Mutational analysis of a nanobody designed against PilT

The target was the bacterial twitching motility protein PilT.

Target sequence: MRYLLDTHIFLWWIVDQPKLSAAAKCVIAAPDHEMYVSAASTWEMIIKSVIGKLSLPPSPEEFIRDQLRINRMLPLPITIEHSLTLATLPMIHKDPFDRMLIAQTIFEEMVLITDDPVIKNYQVNVFPSC

Starting nanobody, numbered sequentially along the chain: EVQLVESGGGVVQPGGSLRLSCAASGFILRNRFNYWYRQAAGIERELIASIEQRDVTTYVDSVKGRFTISRDNSENTMYLQMNSLRAEDTGLYYCASWRILYDGTRYGSGYWGQGTLVTVSS

Predicted starting complex, target first:
């Protein structure tokens, strides 16, 4: 099964956040599941680090690469087809990073791990993180 | 007051050993991302070793097999055991500790020590 992590779910996993449900932790830890982190999420993290809204150990790019490797998480690049899939999304969310994650989940036929209740209003497969 | 204080630096011959200590006060090292960095003259500070919350350790290739990071939660102190020291290991060694938060209103923090000097020379 292929899962795509919401940006804050990735961060919650690496800091062992208690809000992440036991069921979500079991899915992320399972060796026969493929956990993906989107380039949209790494882009969002770098922006927030630069503007002081996410404090990461220097250098943030090395930290993120290390965490992907340590946690056996697969990179998911953004393709033209992913961005064209955005045209099919209703304007429920306004956050462009969240919208890209939804579009990628739909196009790649993945399951999105998230706690965002608004995402249920899209036609996307969701695994709840809480 | 929040502090990280390194100790254990000194002069050692090539092939020798040193153990660096980093004592934390004002906060707890457990449940944080904890690091050793080093800085040689004229070079940017480089990450050399880490120990994270789940006790996963990482090392850069140049120190792998020679250096060991560890943490003693009862002493609120982390260590860097440095064996088989080489001239290129000379530099200032800094400890650092990061708490990473991402909840929309809190952004986490990082703390640095002031450094301890290691000189490897014959």

All structures and effects were predicted by a computational model, and none was measured in the laboratory.

The first mutant combined F33→R in CDR1 with G108→E in CDR3. In the starting design, the initial incumbent, F33 rested against target V15 and F63, while G108 grazed target S55. The mutant was predicted to bind far more loosely. It could not be placed reliably on the target. A charge facing hydrophobic residues was a plausible cause, although the mutations were not separated.

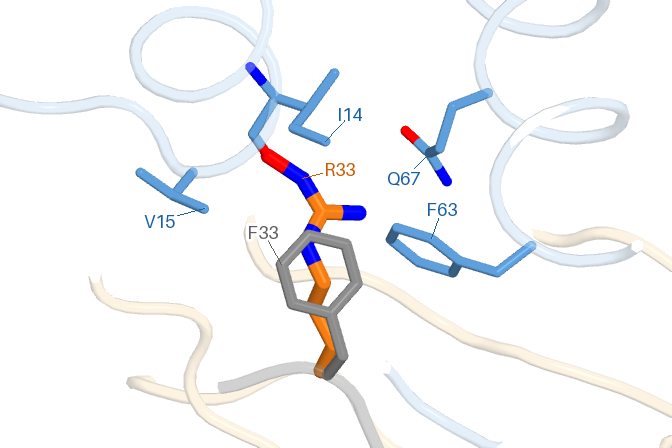
F33→R near target I14, V15, F63 and Q67, with the old side chain gray, the new one orange and target residues blue. These views use one predicted model apiece and draw its polar contacts as dashes; the description keeps to bonds found in a majority of the models.

The next mutant carried Y35→I and W98→V. Y35 lay against target P57, while W98 covered target S55 through P58 and hydrogen-bonded to S55 and the L56 backbone. By the model's reckoning, this was a far weaker binder than the incumbent. No dependable complex emerged, perhaps because the target prolines had lost their aromatic partners.

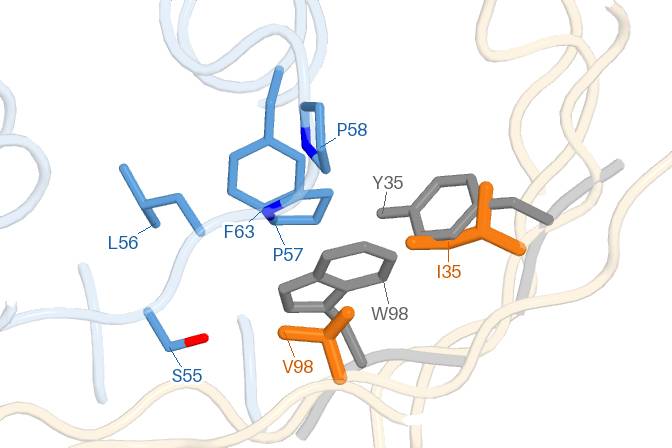
Y35→I and W98→V near target S55 through P58 and F63.

Q53→P in CDR2 was paired with L101→I. Q53 contacted target V15 and hydrogen-bonded to its backbone, and L101 brushed target L54. With both installed, the nanobody was expected to prove a superior binder, and it became the incumbent. P53 and I101 kept the same neighbors, without that hydrogen bond. Binder E52 gained a hydrogen bond to target Q67, and binder R54 settled against target W13 and D16, while some packing on target S55 and P58 disappeared. Proline may have stiffened CDR2 favorably, but its contribution was not isolated.

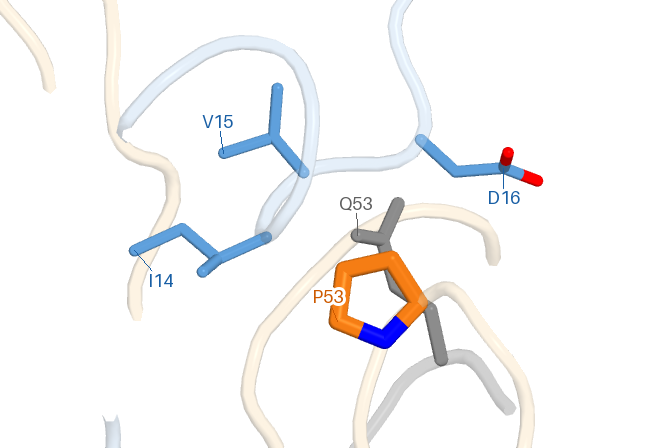
Q53→P near target I14, V15 and D16.

W98→V was then made alone, replacing the ring that lay across target L56, P57 and P58. Predicted binding was far looser than the incumbent's. Valine reached only P57, suggesting that a short, branched side chain could not cover this loop.

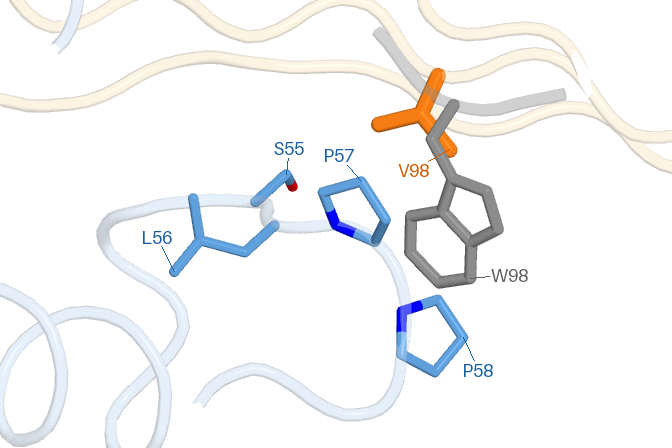
W98→V near target S55 through P58.

Y35→L and I100→K altered residues that both touched target P57, with I100 also meeting target V15, L56 and F63. The model rated this a much weaker binder than the incumbent and found no convincing arrangement for it. Burying lysine among nonpolar groups was probably costly, though losing the tyrosine may also have mattered.

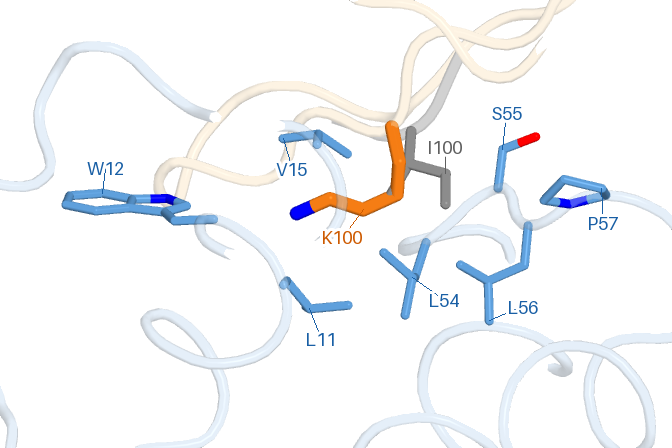
I100→K near target L11, V15, L56 and P57.

W98→G removed the side chain covering target L56 through P58, and the accompanying R106→L changed a residue with no consistent target contact. With these in place, the nanobody was expected to bind far worse than the incumbent. Its position on the target was uncertain. The result resembled that of W98→V, consistent with a need for the ring.

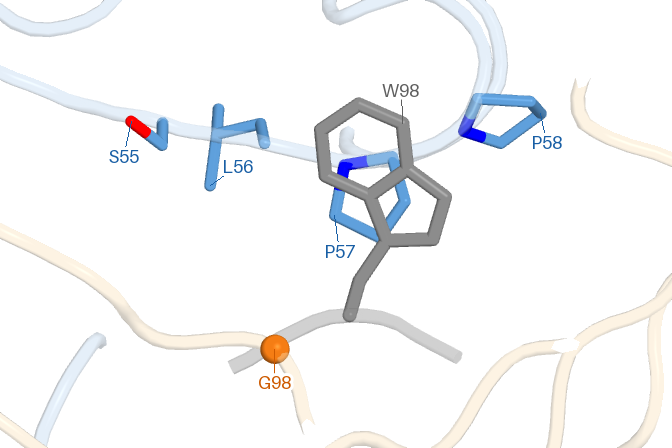
W98→G near target S55 through P58.

F33→G was combined with Y107→F. In the incumbent, F33 contacted target I14, V15 and F63, and Y107 leaned on target K53. The mutant was computed to bind far more loosely, with no trustworthy placement. Deleting a whole ring seemed a likelier cause than deleting a hydroxyl, although neither change was tested alone.

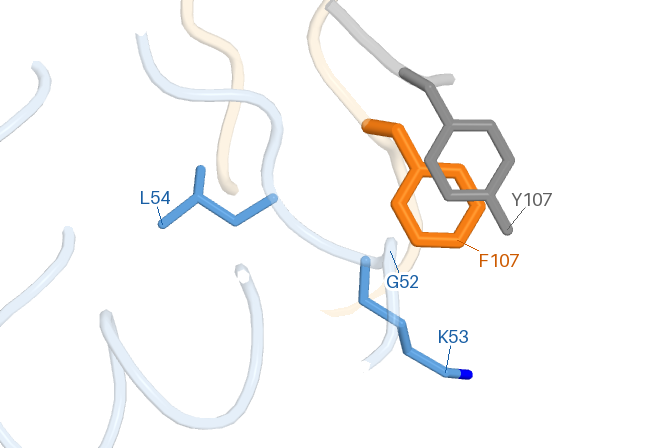
Y107→F near target G52, K53 and L54.

W98→L put an aliphatic side chain where tryptophan met target L56, P57 and P58. By the model's estimate, it was a far weaker binder than the incumbent. No reliable complex was obtained, suggesting that hydrophobicity alone could not replace a flat aromatic face against the prolines.

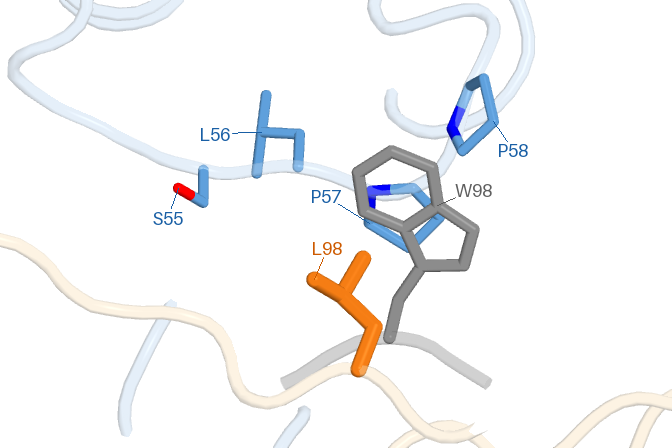
W98→L near target S55 through P58.

G108→E and S109→R introduced charges at positions that only skimmed target S55. With both installed, the nanobody was expected to prove an equivalent binder, and the incumbent was retained. The E108 backbone hydrogen-bonded to target S55, while R109 found no lasting partner. This edge of the interface appeared to tolerate the charged pair.

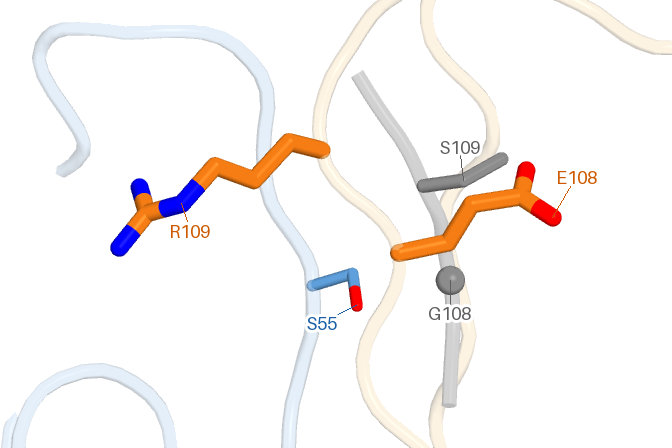
G108→E and S109→R near target S55.

S109→T added a methyl group to the serine that lightly touched target S55. Predicted binding was on par with the incumbent, which stayed. Threonine remained just as peripheral, and small contact shifts elsewhere brought no evident benefit.

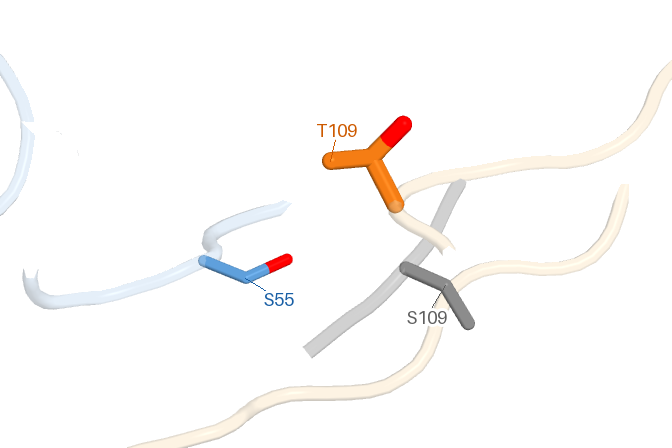
S109→T near target S55.

Y102→W was introduced with R106→L. Y102 lay against target T7, H8, L11, K48 and L54 and hydrogen-bonded to target E44 and K48, whereas R106 had no regular partner. The model judged this a stronger binder than the incumbent, and both mutations were carried forward. W102 gave up those hydrogen bonds and nestled against target L11, W12 and L54, while L106 reached target G52 and S55. The backbone of binder R99 also gained a hydrogen bond to target S55. Better nonpolar packing may have outweighed the lost polar contacts, but neither mutation could be credited separately.

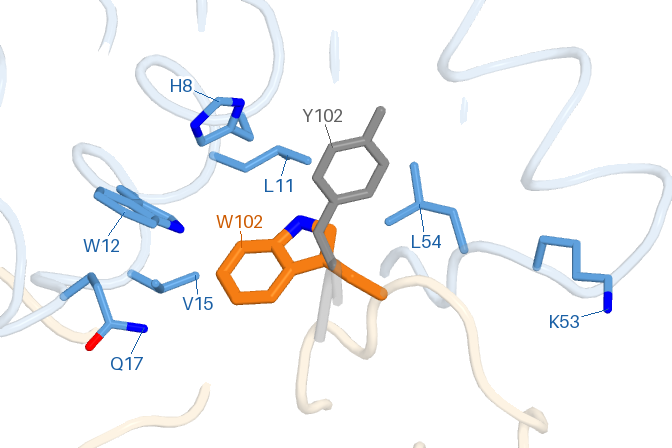
Y102→W near target H8, L11, W12 and L54.

N31→R changed a CDR1 residue that made no persistent contact with the target. With arginine installed, the nanobody was expected to bind about as well as the incumbent, and the mutation was not kept. R31 reached target P18, a contact that apparently added little.

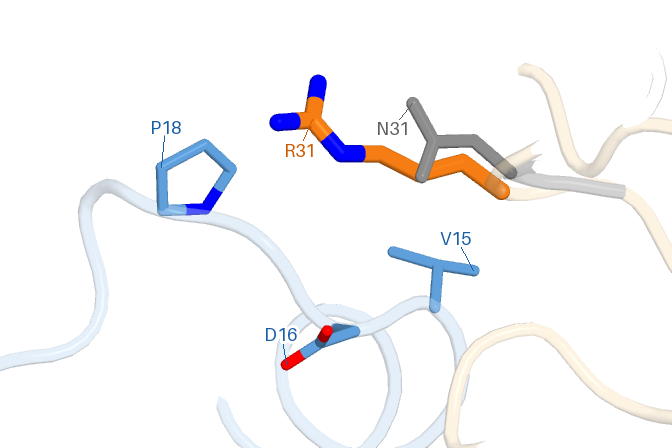
N31→R near target V15, D16 and P18.

W98→A and R99→P changed adjacent CDR3 residues. W98 now sat against target P57 and P58, and the R99 backbone hydrogen-bonded to target S55. Binding was predicted to be far looser than the incumbent's, and the model could not settle on a bound structure. Alanine removed the ring and proline could have distorted the backbone, so either might have been responsible.

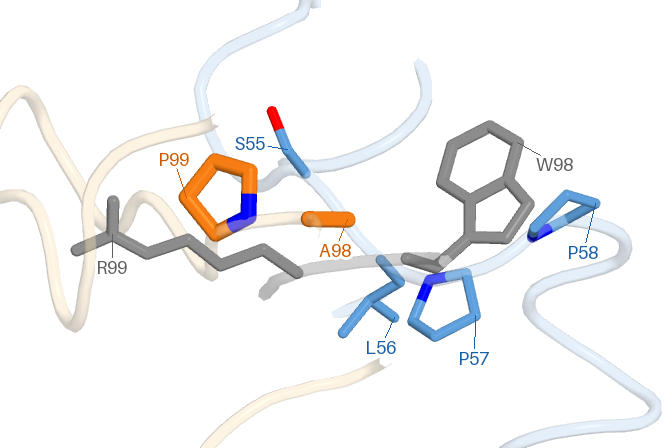
W98→A and R99→P near target S55 through P58.

I100→L was paired with S109→R. I100 sat among target L11, I14, V15, L56 and F63, while S109 grazed target S55. By the model's reckoning, this was a far weaker binder than the incumbent. L100 no longer reached target L11 or I14, and binder R99 and I101 lost backbone hydrogen bonds to target S55, although binder Y37 regained contact with target P58. Because S109→R had been tolerated alongside G108→E, leucine's different branching was the likelier cause, though it was not isolated.

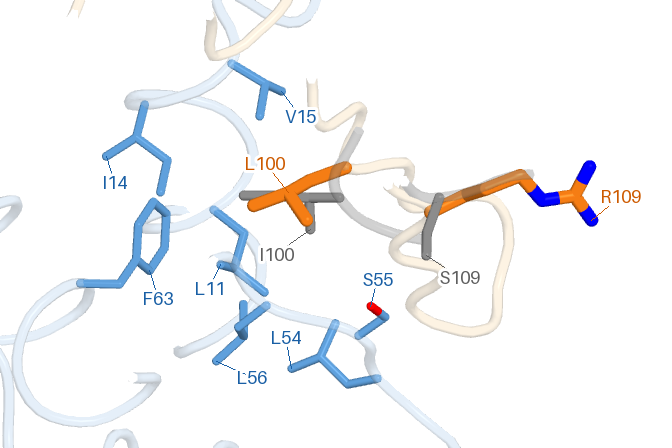
I100→L and S109→R near target L11, I14, V15, S55, L56 and F63.

W98→F exchanged the indole lying on target P57 and P58 for a phenyl ring. With phenylalanine installed, the nanobody was expected to prove a superior binder, and it became the incumbent. F98 kept both proline contacts, and binder L106 additionally reached target L54. Given the aliphatic replacements tried earlier, an aromatic face seemed to be the requirement. The contacts did not clearly explain why the smaller ring did better.

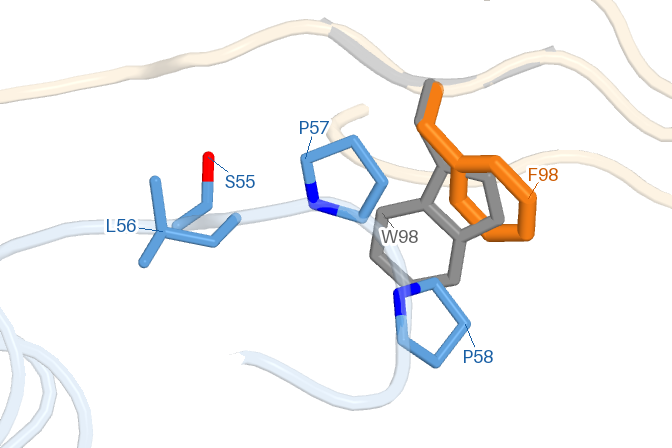
W98→F near target S55 through P58.

E52→Y replaced the CDR2 glutamate that hydrogen-bonded to target Q67. The mutant was predicted to bind more loosely than the incumbent and was not kept. Tyrosine rested on target I70 instead, which apparently did not compensate for the lost hydrogen bond.

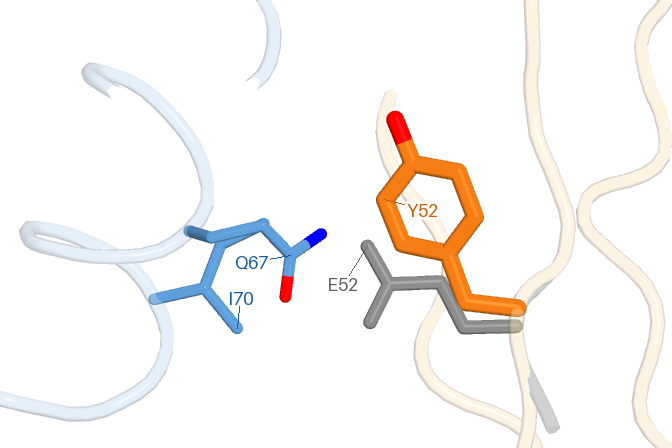
E52→Y near target Q67 and I70.

The best design carried Q53→P, W98→F, L101→I, Y102→W and R106→L. Its interface was modelled with confidence, and it was predicted to bind far better than the starting nanobody.

Final sequence: EVQLVESGGGVVQPGGSLRLSCAASGFILRNRFNYWYRQAAGIERELIASIEPRDVTTYVDSVKGRFTISRDNSENTMYLQMNSLRAEDTGLYYCASFRIIWDGTLYGSGYWGQGTLVTVSS

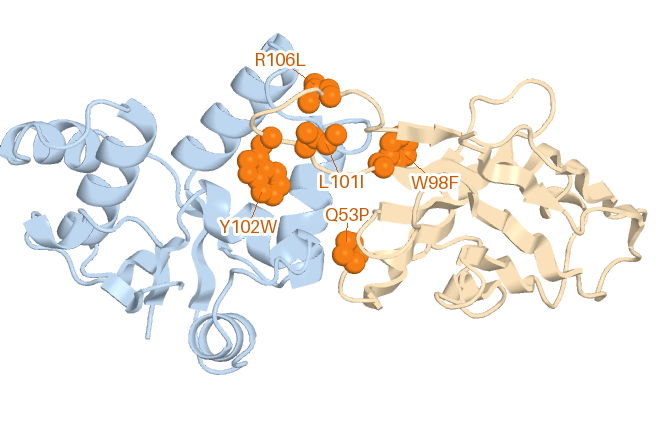
The final complex, with the target pale blue, the binder pale orange and side chains that differ from the start as orange spheres.

Overall, the predictions favored a binder that covered the hydrophobic helical surface around target L11, I14, V15 and F63 while following the target loop from G52 to P58. The core comprised binder F33 and the β-branched I100 on that surface, with aromatic rings at binder positions 35 and 98 against the target prolines. Phenylalanine was the best residue tried at 98. Hydrogen bonds tied the backbone of binder residues 99 and 101 to target S55, binder E52 to target Q67, and binder R54 to target N71. Binder P53 with I101, and W102 with L106, were favored as pairs, while changes confined to positions 31, 108 and 109 made little difference.

The predictions argued against a nonaromatic residue at binder position 98 and against tyrosine at 52. On the less direct evidence of double mutants, they also disfavored removing the rings at 33 or 35 and altering the charge or branching of I100.